# Reading an antibody interface on Rpo11

Let's begin with a glutamine. It projects from a helix of our target, the archaeal DNA-directed RNA polymerase subunit Rpo11, and its amide can both donate and accept hydrogen bonds. Every structure and binding change here is computed, and none is measured.

Our target: MSREGKTLRLGLKNHSTTIIEPLIQELNQNEDVEYCRYIVDHPDLDDPYLEVRVRNGTPEEALKKASAAVGEYFSSISE

Our starting antibody Fv: VH: QVQLVQSGAEVKKPGASVKVSCKAFGYPFINYEIHWVRQAPGQGLEWVGWISPRSGVTNYAQKFQGRVTMTRDTSISTAYMELSRLRSDDTAVYYCARFSFLQDALDIWGQGTMVTVSS VL: DIQMTQSPSSVSASVGDRVTIACRASESIEKQLNWYQQRPGKAPQLLIYAASRLESGVPSRFSGSGSGTDFTLTINSLQPEDFATYYCQQSFTKRLTFGGGTKLEIK

Here is the predicted structure of the unmutated complex.
Amino acid sequence: MSREGKTLRLGLKNHSTTIIEPLIQELNQNEDVEYCRYIVDHPDLDDPYLEVRVRNGTPEEALKKASAAVGEYFSSISE
Amino acid sequence: QVQLVQSGAEVKKPGASVKVSCKAFGYPFINYEIHWVRQAPGQGLEWVGWISPRSGVTNYAQKFQGRVTMTRDTSISTAYMELSRLRSDDTAVYYCARFSFLQDALDIWGQGTMVTVSS
Amino acid sequence: DIQMTQSPSSVSASVGDRVTIACRASESIEKQLNWYQQRPGKAPQLLIYAASRLESGVPSRFSGSGSGTDFTLTINSLQPEDFATYYCQQSFTKRLTFGGGTKLEIK
Repeated sequence: MSREGKTLRLGLKNHSTTIIEPLIQELNQNEDVEYCRYIVDHPDLDDPYLEVRVRNGTPEEALKKASAAVGEYFSSISE
Repeated sequence: QVQLVQSGAEVKKPGASVKVSCKAFGYPFINYEIHWVRQAPGQGLEWVGWISPRSGVTNYAQKFQGRVTMTRDTSISTAYMELSRLRSDDTAVYYCARFSFLQDALDIWGQGTMVTVSS
Repeated sequence: DIQMTQSPSSVSASVGDRVTIACRASESIEKQLNWYQQRPGKAPQLLIYAASRLESGVPSRFSGSGSGTDFTLTINSLQPEDFATYYCQQSFTKRLTFGGGTKLEIK
């Protein structure tokens, strides 16, 4: 995980695509988020990462909010 | 067997509205945005907008603001696009397509719905 | 909104030829550029994403390159099924835009 100004990069090891798609969907609908992208620089060499850039606040807060929303929704469905 | 299946062709008069449906099969509907793209006869592709099935949040192309409404029914994995105050230049094939955030691309497309607007 | 300009608007070529199609963005879109193939009477299909990554099932004769504002789709050794219209499309912003298309016709 690395932060430069309004931009956060979060490495993804052993991730599930089932969780990543709805997480990015939640981030990209957030008005404070300029963009969120799933990036693989070198598919054979590098782990993928998320890049989150915000207009307002911090990308860590946006990510926390999106993670909570995805977790709450999945809990409701699995009941 | 991932697919999007759209409702059938429509013929409308100017001033009417049309509502096109797009039913998703074989994948978790709420995890992906649904985009709508239209194509007038002999013309290129034109982006209309998107909807998040999870939240219902929408984003429309400026050209369609005020005339288009996108909705969804998550219980039947179906997205809808309604276009009002139809004009002859709204005659087009209307596609729905799934947006994958892993690719940042429209990876699955419906078969298209022809909407013809004539007097 | 970001404008996407394709050239040429049409091209005639023979089976076995190499064809190159250009796409230019009005401002930098980094590598957030996709290519779609549309055969006559069919829906578009994703061909290339992230400027150069082939979608699953796409033959290796297709390749994409570029970043920033200038992008290229190359088809090596054209096959009969490659005669179609090709569209570029940016996903750098949340409001997608398409190029005008390039129609590839048999000579």

HC and LC mark the antibody's heavy and light chains, each numbered sequentially, and residues without a prefix are the target's. Our glutamine is Q25. The heavy-chain loops surround it and its helical neighbors E21 and Q29, while the light chain reaches N28 and R37.

## Candidate 1

We start with HC Y32K in CDR-H1 and HC S52N in CDR-H2. The tyrosine rests against E21, and the serine hydrogen-bonds to Q25 and Q29. Predicted binding improves, making this the running best. Lysine adds a salt bridge to E21, and asparagine keeps the Q25 bond. Charge pairing may help, though we cannot separate the replacements.

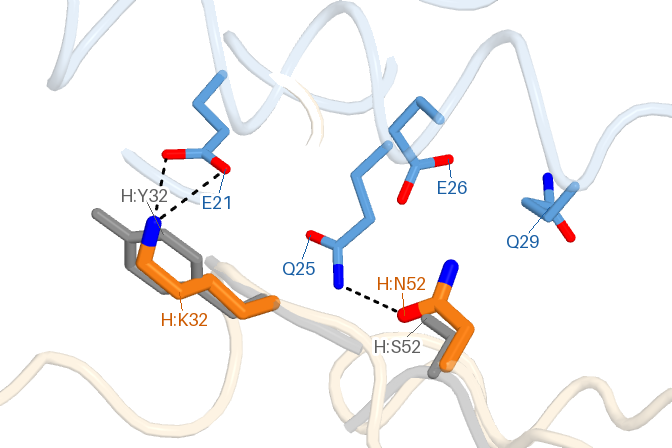
HC Y32K and HC S52N near E21, Q25 and Q29, with old side chains gray, new ones orange and target residues blue. The close-ups each come from a single predicted structure, whose polar contacts are dashed; the text goes by what most predictions agree on, which may be fewer bonds.

## Candidate 2

HC N31F and HC K32P change the residues touching P22 and E21. The modelled interaction gets weaker. Phenylalanine reaches Y73, but proline gives up the E21 salt bridge and may distort the loop.

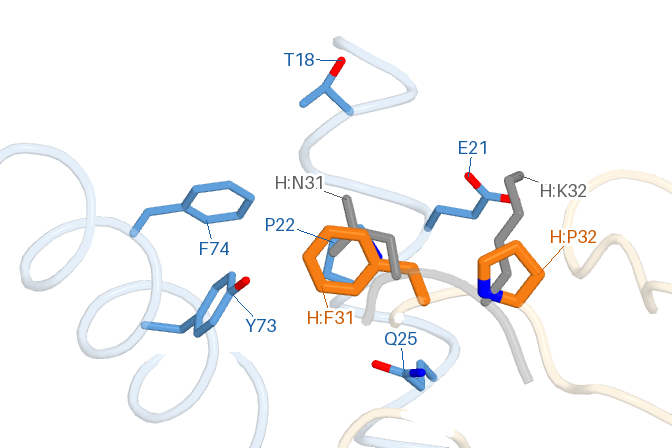
HC N31F and HC K32P beside E21, P22, Q25 and Y73.

## Candidate 3

Now take HC K32Y with HC R54L. The lysine pairs with E21, while the arginine pairs with E26 and bonds to Q25. This candidate is far less likely to bind, by the model. No reliable placement emerges, so we can only suspect that removing both positive charges suits this acidic helix poorly.

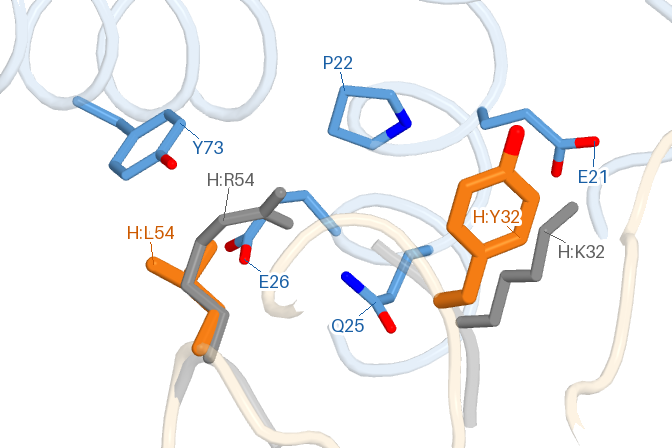
HC K32Y and HC R54L with E21, Q25 and E26.

## Candidate 4

HC R54K alters that same arginine, and HC S100G removes a CDR-H3 side chain grazing E21. Predicted binding is reduced. Lysine keeps the Q25 bond but misses E26, and glycine makes no lasting contact. Arginine's reach may matter, or glycine may loosen the loop.

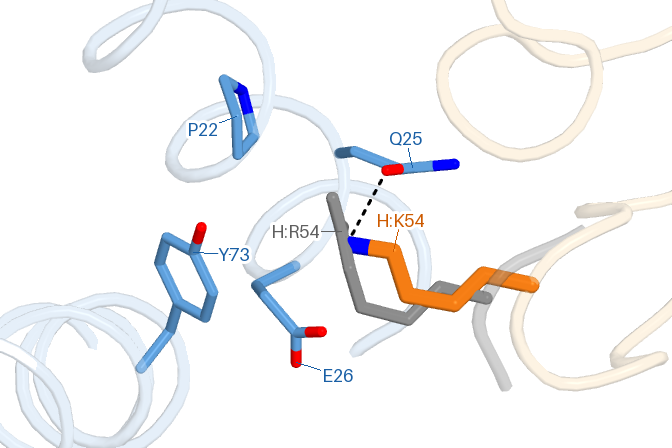
HC R54K near Q25 and E26.

## Candidate 5

Next come HC N31Q, against P22, and HC D104L, at the fringe of R37. The predicted effect is negative. Glutamine still touches P22, and leucine settles against R37, but LC E30 loses its salt bridge to that arginine, perhaps a poor trade.

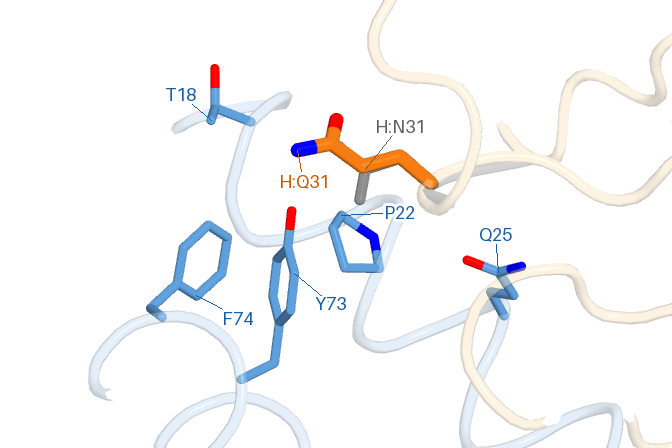
HC N31Q beside P22 and Q25.

## Candidate 6

HC S55P replaces a serine skimming Q29, and HC L102V shortens a leucine lying against T17 and Y38. The pair is predicted to bind much worse. Proline stays marginal, while valine touches E21 and Y38 but misses T17. Lost reach or a constrained CDR-H2 could be responsible.

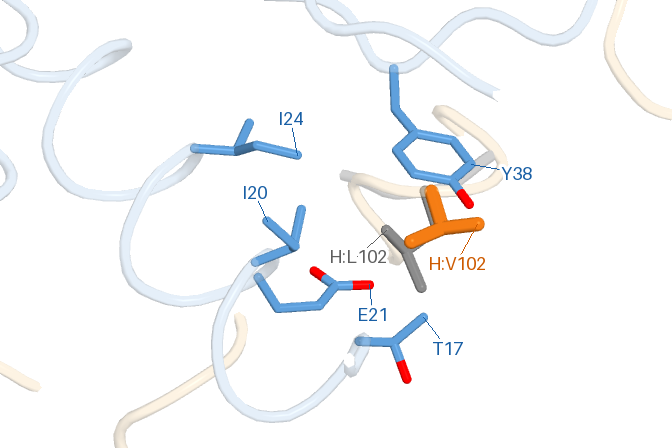
HC L102V among T17, E21 and Y38.

## Candidate 7

HC N31D and HC L102D put aspartates at the P22 contact and the T17/Y38 patch. Predicted binding falls sharply, and the model cannot settle on a complex. Added negative charge near E21 is a plausible cause.

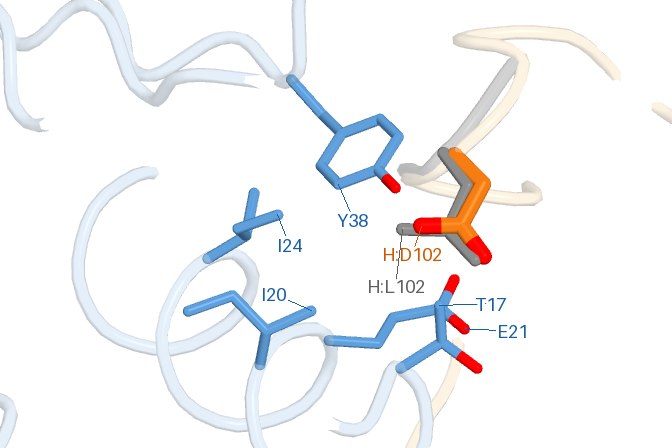
HC L102D, overlaid on the earlier pose, near T17, E21 and Y38.

## Candidate 8

Consider HC N52Y, where asparagine bonds to Q25, with HC F99E, where phenylalanine brushes E21. The modelled interaction gets far weaker, leaving no trustworthy geometry. Tyrosine might crowd Q25, and glutamate might repel E21.

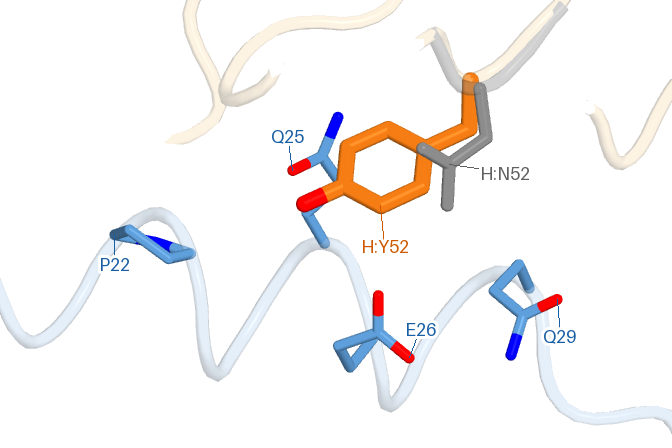
HC N52Y, overlaid on the earlier pose, beside Q25 and Q29.

## Candidate 9

HC K32Y exchanges the lysine paired with E21, and HC P53T replaces a proline just reaching Q25. Binding is predicted to improve, and both enter the running best. Tyrosine leans on E21 without a salt bridge. The threonine makes a backbone hydrogen bond with Q25, and HC E33 now engages Q25 and N28, which may outweigh the lost charge pair.

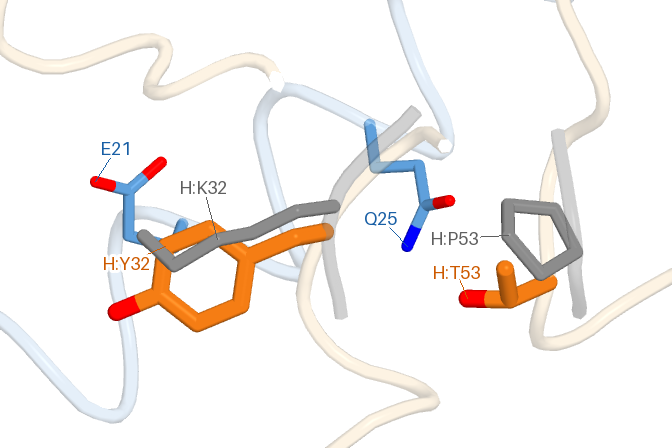
HC K32Y and HC P53T with E21 and Q25.

## Candidate 10

HC R54P changes an arginine now only skirting the helix. LC K94S, in CDR-L3, changes a lysine bonded to the backbone of N28, N30 and V33. The predicted effect is strongly negative, with no dependable pose. Serine is probably too short for those bonds, and proline may strain its loop.

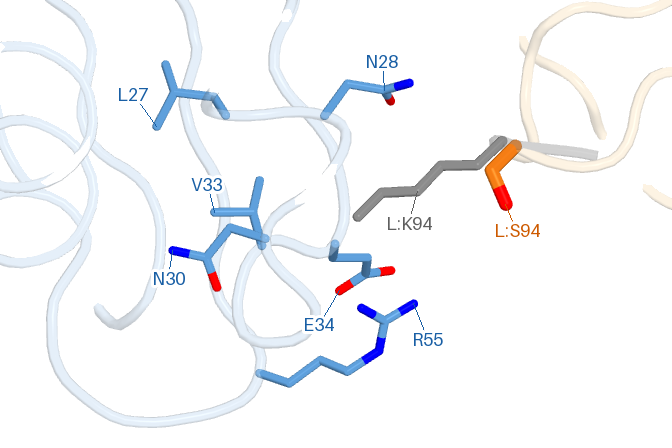
LC K94S, overlaid on the earlier pose, near N28, N30 and V33.

## Candidate 11

HC Y32K revisits the tyrosine on E21, alongside HC E33N, whose glutamate bonds to Q25 and N28. By the model, this candidate is more likely to bind, and it becomes the running best. The E21 salt bridge returns, and both HC N33 and HC N52 bond to Q25. A more positive loop plausibly suits this acidic surface.

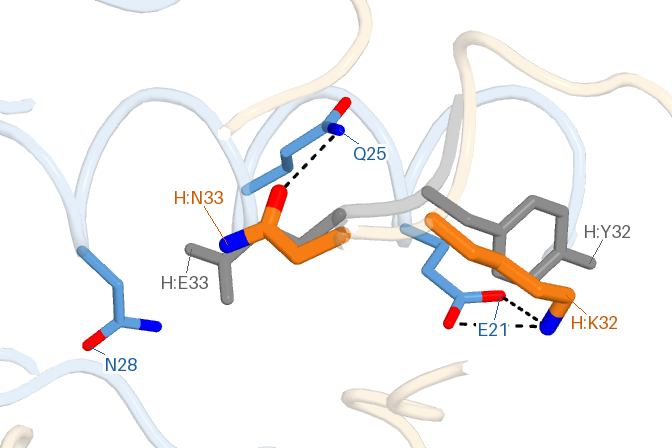
HC Y32K and HC E33N facing E21, Q25 and N28.

## Candidate 12

HC N52S replaces a hydrogen-bond partner of Q25 and Q29, and HC F101H changes the ring spanning E21, I24, Q25 and N28. Predicted binding is essentially unchanged, so the running best stays. Histidine retains that packing except at N28. Serine hardly reaches Q25, but HC T53 picks up a bond there, possibly compensating.

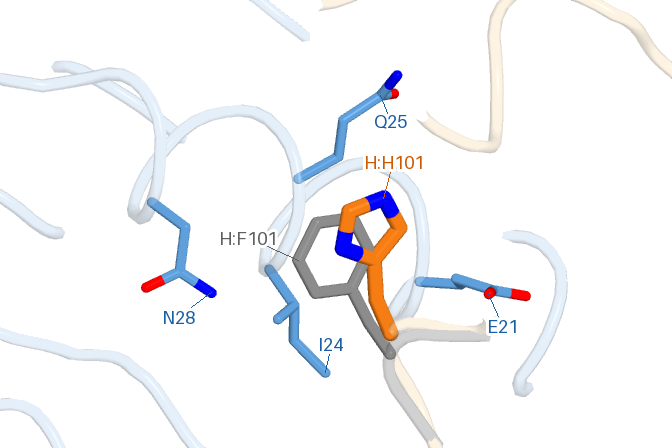
HC F101H against E21, I24, Q25 and N28.

## Candidate 13

HC F101Y adds a hydroxyl to that same ring, while HC N31F enlarges the residue on P22. The model predicts worse binding. The new phenylalanine reaches F74, while the tyrosine and HC L102 lose packing against E21. Looser contact around that glutamate may be the cost.

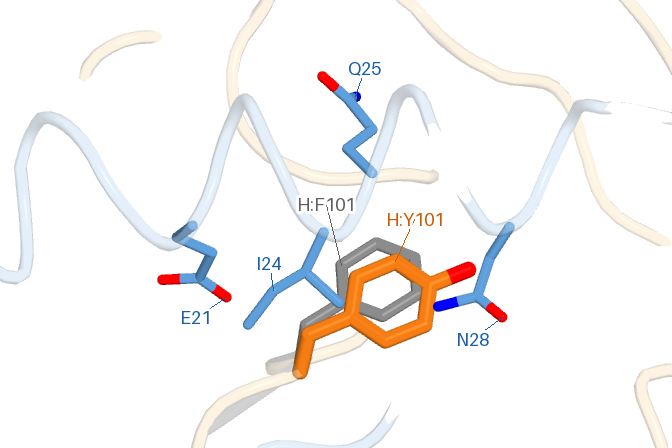
HC F101Y beside E21, I24, Q25 and N28.

## Candidate 14

With HC K32Y and HC N52T, we change the partner of E21 and the amide linking Q25 and Q29. Predicted binding is greatly reduced. Tyrosine touches E21 without the salt bridge, and threonine bonds only to Q29. Other bonds to Q25 and E21 form, so the contacts do not fully explain so large a drop.

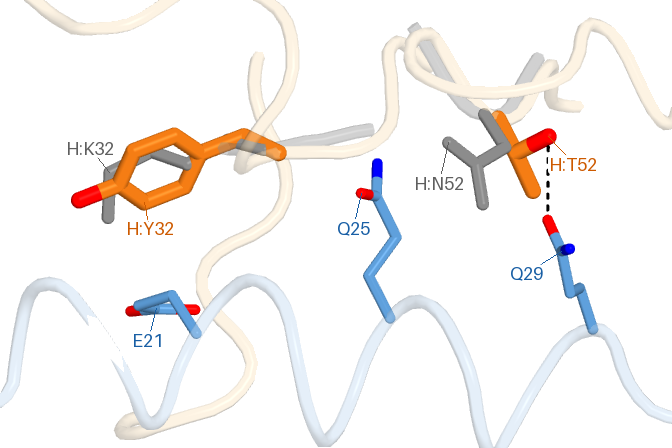
HC K32Y and HC N52T near E21, Q25 and Q29.

## Candidate 15

HC K32E reverses the charge paired with E21, and HC N33G removes an amide bonded to Q25. The modelled interaction weakens greatly. Glutamate now faces glutamate, and glycine holds no stable contact. Repulsion and the missing bond probably both contribute.

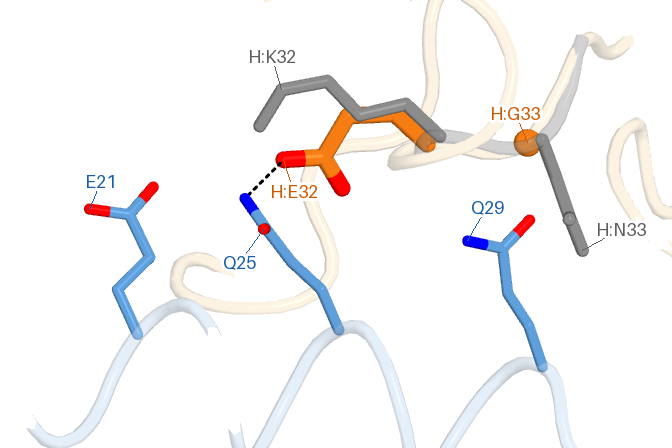
HC K32E and HC N33G near E21 and Q25, with the old binder overlaid on the new pose.

## Candidate 16

HC N33D alters that Q25 partner, and HC L102Q replaces the leucine against T17, E21 and Y38. The model makes binding much less likely. Aspartate keeps the Q25 bond, but glutamine retains only Y38. I suspect both the added negative charge and the lost hydrophobic packing.

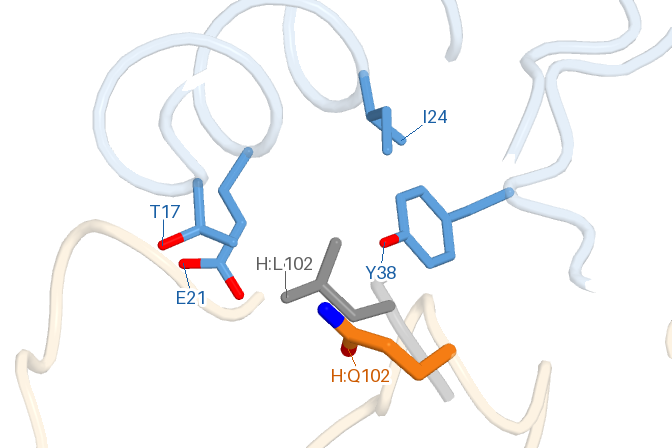
HC L102Q with T17, E21 and Y38.

## Candidate 17

HC L102D changes the same leucine, and LC K94P replaces the lysine holding the backbone around N28. Predicted binding drops steeply, and no convincing arrangement appears. Aspartate likely fits poorly beside E21, and proline has no amine to donate those bonds.

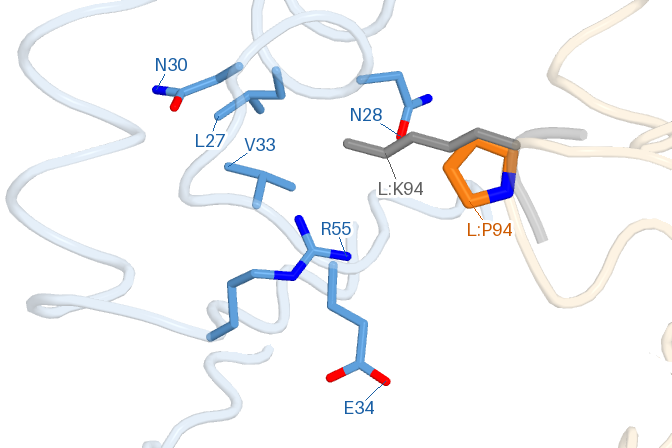
LC K94P near N28, N30 and V33.

## What the predictions favor

Candidate 11 is our best overall, predicted to bind far better than the start, with a confidently modelled interface. It carries HC Y32K, HC E33N, HC S52N and HC P53T.

Its sequence: VH: QVQLVQSGAEVKKPGASVKVSCKAFGYPFINKNIHWVRQAPGQGLEWVGWINTRSGVTNYAQKFQGRVTMTRDTSISTAYMELSRLRSDDTAVYYCARFSFLQDALDIWGQGTMVTVSS VL: DIQMTQSPSSVSASVGDRVTIACRASESIEKQLNWYQQRPGKAPQLLIYAASRLESGVPSRFSGSGSGTDFTLTINSLQPEDFATYYCQQSFTKRLTFGGGTKLEIK

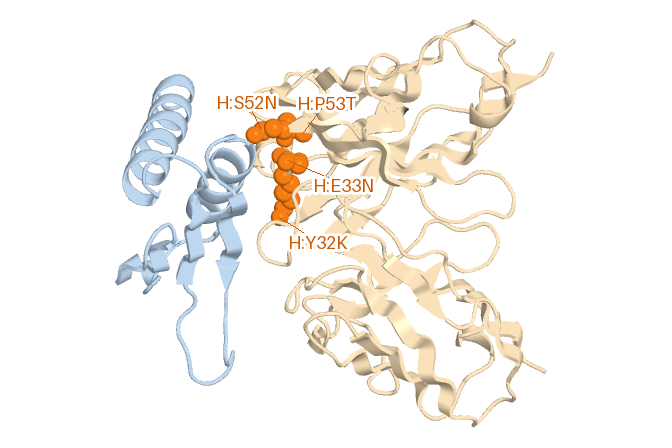
The final complex, with the target pale blue, the binder pale orange and side chains that differ from the start as orange spheres.

So what does this target want? Our replacements come in pairs, so each preference is an inference. Around Q25 and Q29, the predictions favor compact, neutral hydrogen-bonding groups such as HC N33 and HC N52, with HC T53 alongside. Facing E21, they favor HC K32, though tyrosine serves in some combinations.

They also favor a ring along the helix, HC F101 or possibly histidine, and the hydrophobic HC L102 against T17 and Y38. The long donors HC R54 and LC K94 appear worth keeping, as does the salt bridge from LC E30 to R37. They disfavor new acids near E21, shorter or polar substitutes for HC L102, and prolines in place of contacting side chains.